User: My target is a methyl-accepting chemotaxis protein from Glycomyces, possibly a single domain: MASIDEVIASISANLDSVNELQGQIEASKAQVEEVLGQVQSLGIEAAANTLSVSKEQLEESSAMAAALVSKLEESRNSAETAKQA

The starting design is a 92-residue minibinder: SVRRAIRRIRRRALDALVRQAEAIARQMDRLVDNGELSADKQAAFDRITRYFDRIISTFVDLSPDSRRRSARAQRRLSRSRRRYNRARRRAR

In silico complex, binder last:
């Protein structure tokens, strides 16, 4: 494998890993939303507030993963451009 | 490095979840201390405990520190849930 082909393959593997992580975060967020609705209907305000904070923190982590995906996609595009040169 | 960035994001999510699980445990303990017990709250805390156990397990990596912190938080939450459930039974 050429050096630049190895770089592209490495970036692609990292993209797979970050996408998997983001999927895990989104699935976890969906679970928080389900329980939050039940807790809110029961009036357990302190627990509902805690779950809302947990959801917000998961949203932030998901945004960080999305930003990393964007950076990796830019890097792969640059590597593919360099390969064509 | 990208691998370090992935580990940082995963660790950030885990840290947040561990802190929230411990906060929920404290809330359960406070409710027991105050005698604020109900079947509906018991059922909700059972679900919340399962939720955090599943989510925390999702983000644990193989590092000994991550596993230790996660296990401690899960044990703390389970202990408080069992305490709540025991108190509820006695109050009936």
């Amino acid at each position: 494998m050429a050096s630049i082909d190895e770089v592209i393959a490495s970036i692609s593997a990292n993209l797979d890993s970050v996408n998997e992580l983001q999927g895990q975060i989104e699935a976890s967020k969906a679970q928080v939303e389900e329980v939050l609705g039940q807790v809110q209907s029961l009036g357990i305000e302190a627990a509902a507030n805690t779950l809302s904070v947990s959801k917000e923190q998961l949203e932030e982590s998901s945004a960080m993963a999305a930003a990393l995906v964007s950076k990796l996609e830019e890097s792969r595009n640059s590597a593919e451009t360099a390969k064509q040169a | 490095s990208v691998r370090r960035a992935i580990r940082r994001i995963r660790r950030r999510a885990l840290d947040a979840l561990v802190r929230q699980a411990e906060a929920i445990a404290r809330q359960m303990d406070r409710l027991v201390d105050n005698g604020e017990l109900s079947a509906d709250k018991q059922a909700a805390f059972d679900r919340i405990t399962r939720y955090f156990d599943r989510i925390i397990s999702t983000f644990v990596d193989l590092s000994p520190d991550s596993r230790r912190r996660s296990a401690r938080a899960q044990r703390r939450l389970s202990r408080s849930r069992r305490r709540y459930n025991r108190a509820r039974r006695r109050a009936r």

How does it sit?

Expert: Two binder helices lie against a mostly helical surface. Helix 1 runs from target N14 and L72 toward A46, and helix 2 returns from target I44 past V35 to L21. All structures and effects here are computed, with no experimental confirmation. Each step modifies the current lead, the best design so far, and substitutions carry forward only if predicted affinity rises.

User: What do D40I and F59S do?

Expert: Binder D40 touches target L42, while F59 rests against target L21, Q24 and I25. Predicted affinity falls sharply. I40 keeps its partner, but S59 has none, and binder I55 and T58 lose contacts too. Shrinking position 59 may loosen this end, though D40I could contribute.

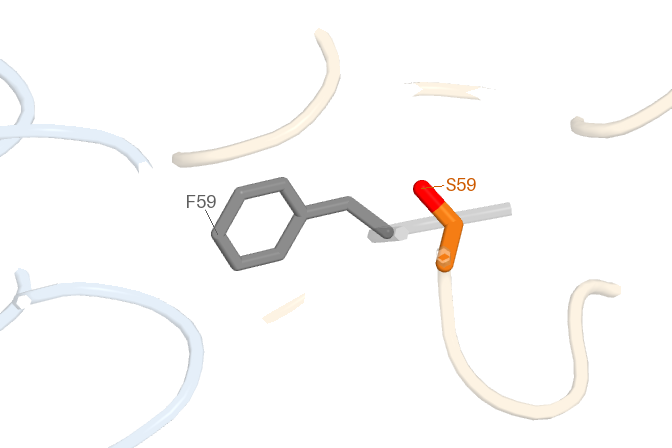
F59S with the old binder overlaid on the new pose, old side chain gray and new orange; target residues, otherwise blue, are too distant to draw. In every panel, a dashed line is a polar contact in that particular model; the description keeps to bonds found in a majority of the models.

User: And Q20H?

Expert: Binder Q20 meets target T50, V53 and S54. Predicted affinity holds steady. Histidine faces target V32, V35 and L51 instead, apparently an even trade.

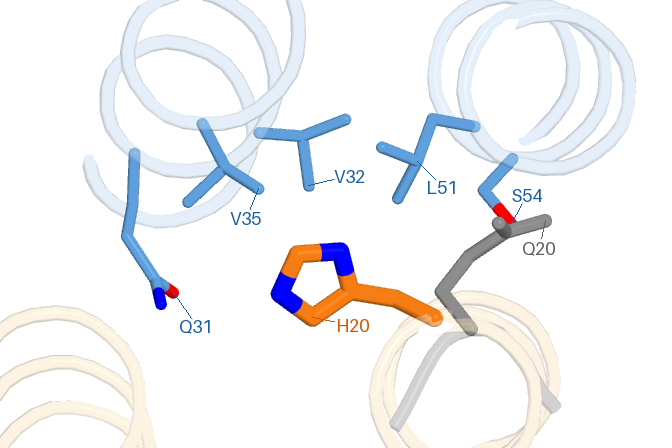
Q20H, old binder overlaid on the new pose, near target V32, V35 and L51.

User: What about R10V with A44L?

Expert: Binder R10 touches target L21 and hydrogen-bonds to Q24; A44 grazes target V39, L42 and I44. The predicted effect is strongly negative. L44 settles against target V39 and L42, but V10 loses the hydrogen bond, and binder L17 and I48 lose contacts. Either arginine's removal or crowding by leucine could be responsible.

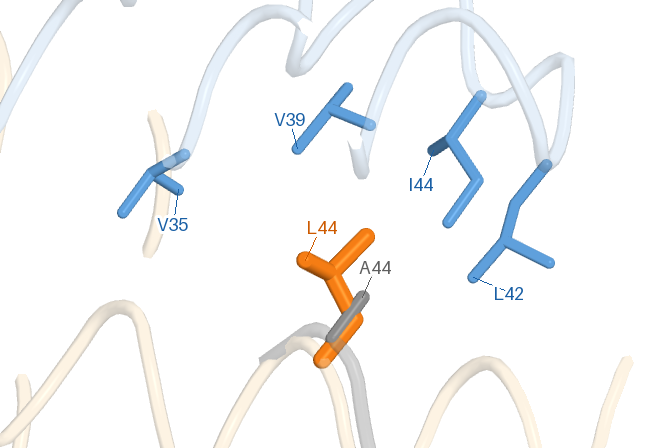
A44L beside target V39, L42 and I44.

User: F52Y and R54L?

Expert: Binder F52 contacts target L51, and R54 skims target Q31. The predicted effect is neutral. Y52 shifts to target V35 and L54 has no stable partner. Keeping an aromatic ring may preserve the fit.

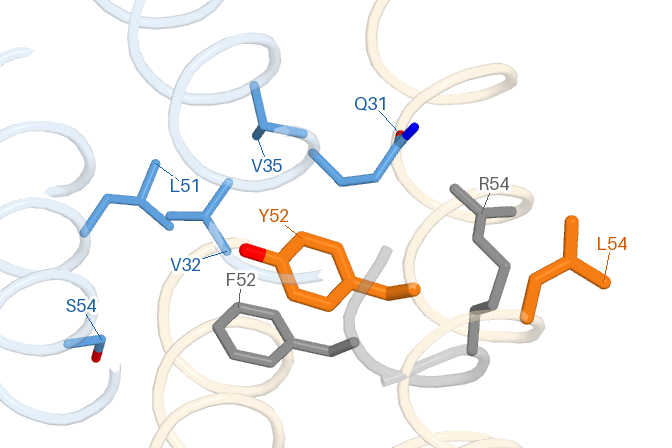
F52Y and R54L near target Q31, V35 and L51.

User: How do V2L and R47S fare?

Expert: Binder V2 touches target N14 and L72; R47 hydrogen-bonds to target Q38. Predicted affinity falls steeply. L2 also reaches target L68, but the short serine loses the bond. That loss is a plausible cause, although neither substitution is isolated.

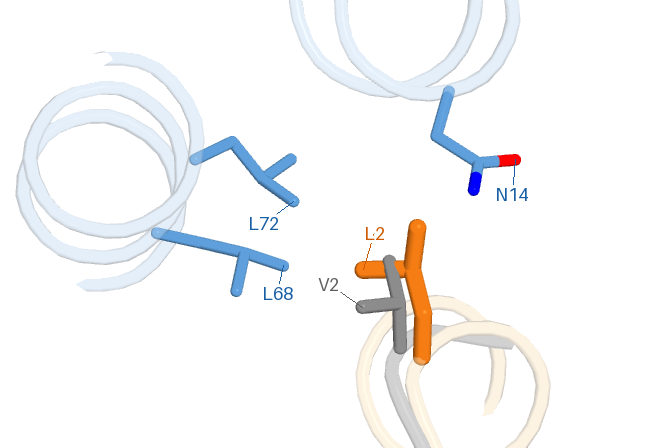
V2L among target N14, L68 and L72.

User: R19V alone?

Expert: Binder R19 only brushes target Q57. Predicted affinity is essentially unchanged. Valine makes no lasting contact, so the arginine probably contributes little.

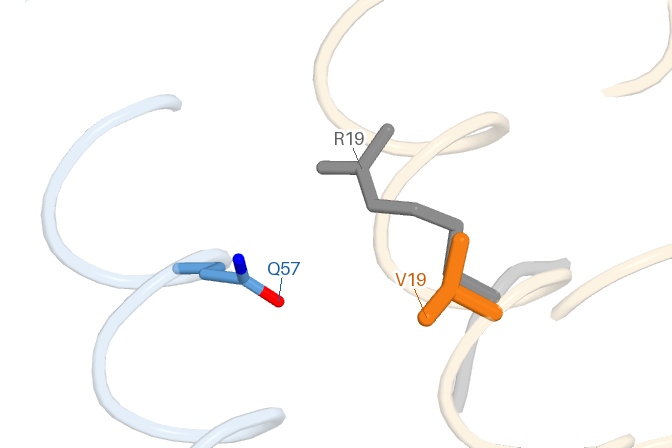
R19V near target Q57.

User: What happens with R12L and Y51I?

Expert: Binder R12 forms a salt bridge with target E60 and touches M64; Y51 lies against target Q31 and V32. Predicted affinity rises, making this the current lead. L12 meets target Q57 and M64, with a backbone hydrogen bond to Q57, while I51 meets target Q31 and V35. Binder A13 gains a backbone bond to target S61. Compact nonpolar side chains may seat the helices better, but the credit belongs to the pair.

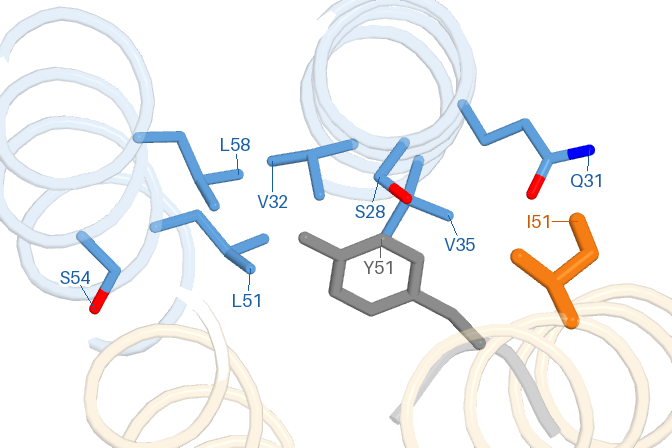
Y51I beside target Q31, V32 and V35.

User: And I24T with L31V?

Expert: Binder I24 now touches target L51, and L31 grazes target I44. The predicted effect is negative. Neither replacement holds a contact, and binder A13 loses its bond. Small, polar threonine may cover the target leucine poorly.

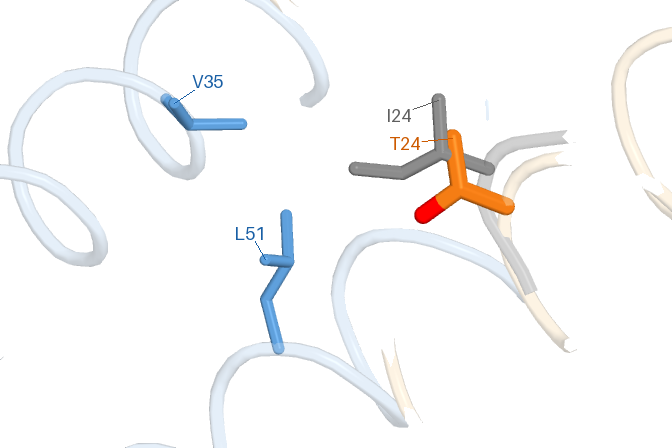
I24T near target V35 and L51.

User: What does L12F do?

Expert: Binder L12 contacts target Q57 and M64. Predicted affinity stays level. The ring spreads over target Q57, E60 and S61, perhaps offsetting the backbone bonds lost at binder positions 12 and 13.

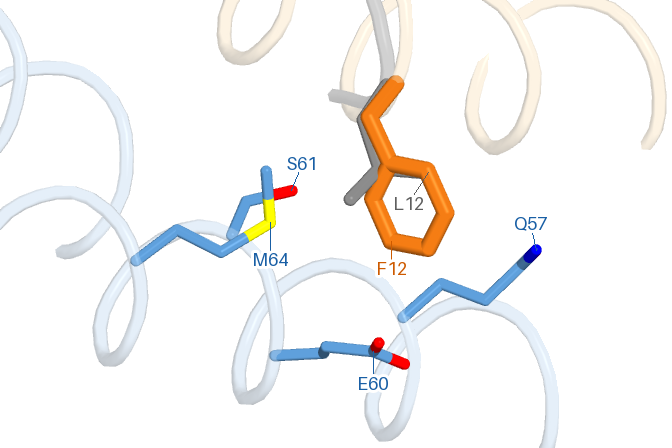
L12F with target Q57, E60, S61 and M64.

User: R10Y together with L17W?

Expert: Binder R10 leans on target L21, and L17 on target L58. There is a large fall in predicted affinity. Y10 keeps its partner, W17 finds none, and binder F59 loses target I25 and S28. The bulky rings may disturb how both helices sit.

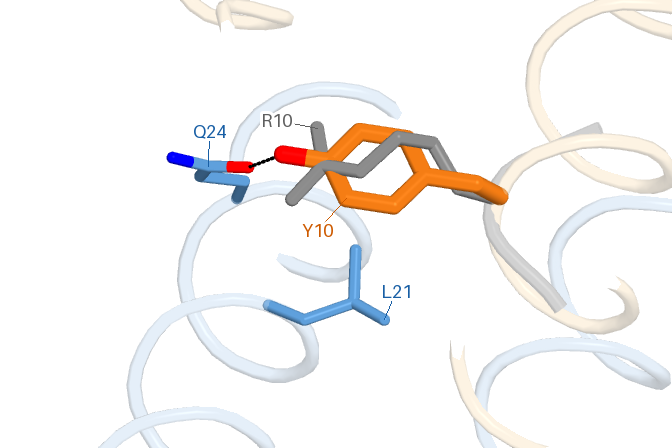
R10Y beside target L21 and Q24.

User: How about I6R?

Expert: Binder I6 touches target V18. The predicted effect is negligible. Arginine retains that contact and hydrogen-bonds to target S17, its long carbon stem probably standing in for isoleucine.

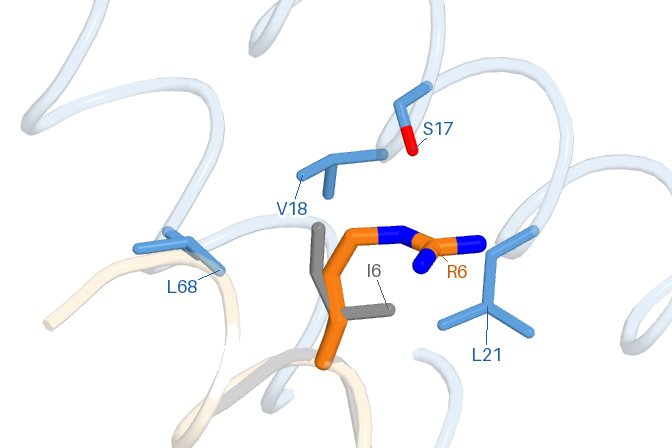
I6R near target S17 and V18.

User: And I48D?

Expert: Binder I48 rests on target V35. The predicted effect is positive, and this becomes the current lead. Aspartate keeps the contact, while binder A13 loses its backbone bond. These contacts do not explain the gain.

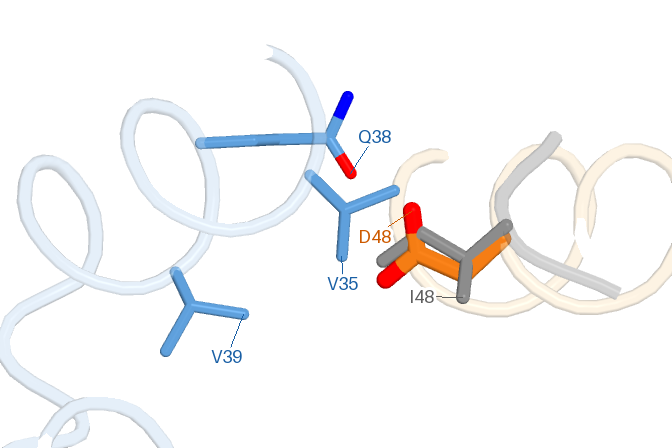
I48D beside target V35, Q38 and V39.

User: What comes of R19T and Q20A?

Expert: Binder R19 skims target S54 and Q57. Q20 now touches target V32, L51 and S54, hydrogen-bonding to the serine's backbone. Predicted affinity rises, so both substitutions join the current lead. The new residues make only glancing contact, but binder A16 gains a backbone bond to target S54, and L17 reaches target S28. Less bulk may let helix 1 settle closer.

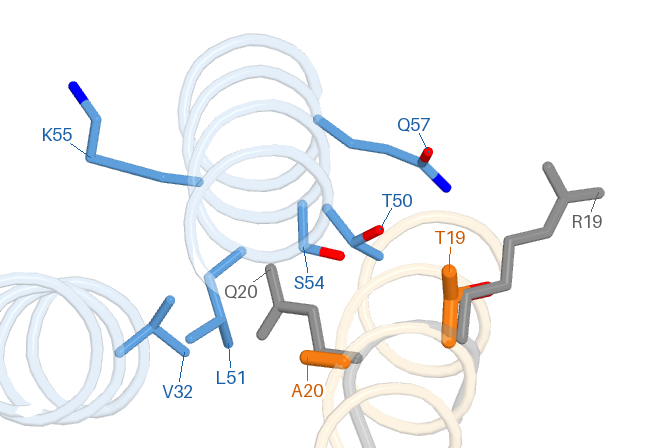
Q20A and R19T near target T50, L51 and S54.

User: A20L with F52K?

Expert: Binder A20 grazes target L51 and S54; F52 contacts target V35. The predicted effect is large and negative. L20 engages target V32, L51 and S54, but K52 lacks a stable partner, and binder L12 and R54 lose hydrogen bonds. Renewed bulk, a charge beside nonpolar surface, or both could explain it.

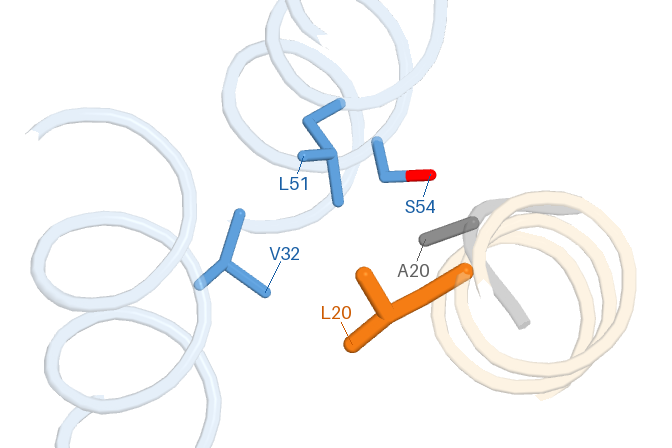
A20L among target V32, L51 and S54.

User: What about A20G and F59R?

Expert: Binder A20 again lightly meets target L51 and S54, while F59 covers target L21, Q24, I25 and S28. Predicted affinity hardly moves. Both replacements only brush those partners, but binder F52 gains target V32 and L51, and A44 gains a backbone bond to target Q38. These gains may compensate for the missing ring.

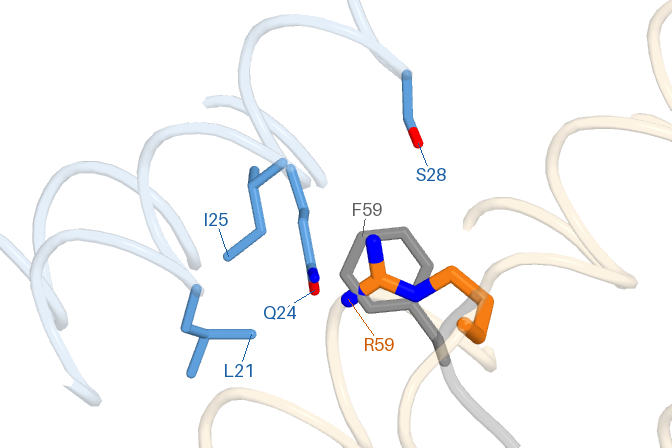
F59R with target L21, Q24, I25 and S28.

User: And I6V with I9M?

Expert: Binder I6 touches target V18, and I9 nestles among target L21, S61, M64 and A65. There is no appreciable change in predicted affinity. V6 makes lighter contact, and binder V2 and A5 lose contacts. Methionine keeps isoleucine's neighbors, with a backbone bond to target S61, so it probably fills the same space adequately.

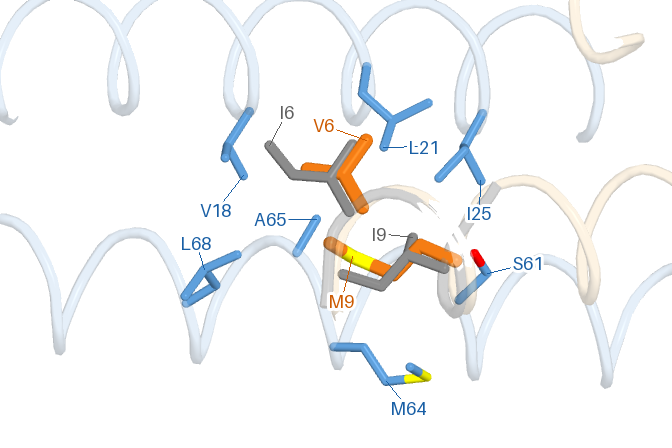
I9M and I6V near target V18, L21, S61 and M64.

User: Which design is best overall, and what does this target want?

Expert: The best carries R12L, R19T, Q20A, I48D and Y51I: SVRRAIRRIRRLALDALVTAAEAIARQMDRLVDNGELSADKQAAFDRDTRIFDRIISTFVDLSPDSRRRSARAQRRLSRSRRRYNRARRRAR

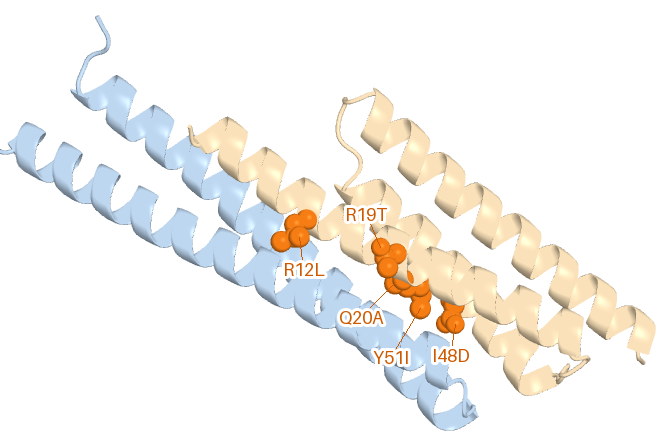
The final complex, target pale blue and binder pale orange, with side chains changed from the start as orange spheres.

Its predicted affinity is far above the start's, and its interface is modelled with confidence. On helix 1, binder V2, I6, I9, A16 and L17 cover a nonpolar strip including target L72, V18, L21, M64 and L58. On helix 2, binder I51 and F52 meet target V35, and F59 covers target L21 and I25. Binder R47 and D48 hydrogen-bond to target Q38, R54 to target Q31, and D15 to target Q57.

The predictions favor a binder with nonpolar side chains at 9, 12 and 51, an aromatic at 52, aspartate over isoleucine at 48, and a small residue at 20. Positions 6 and 19 tolerate variety. They disfavor replacing R10 or R47, adding bulk at 17 or 44, and placing threonine at 24, lysine at 52 or serine at 59, though each of these warnings comes from a paired substitution.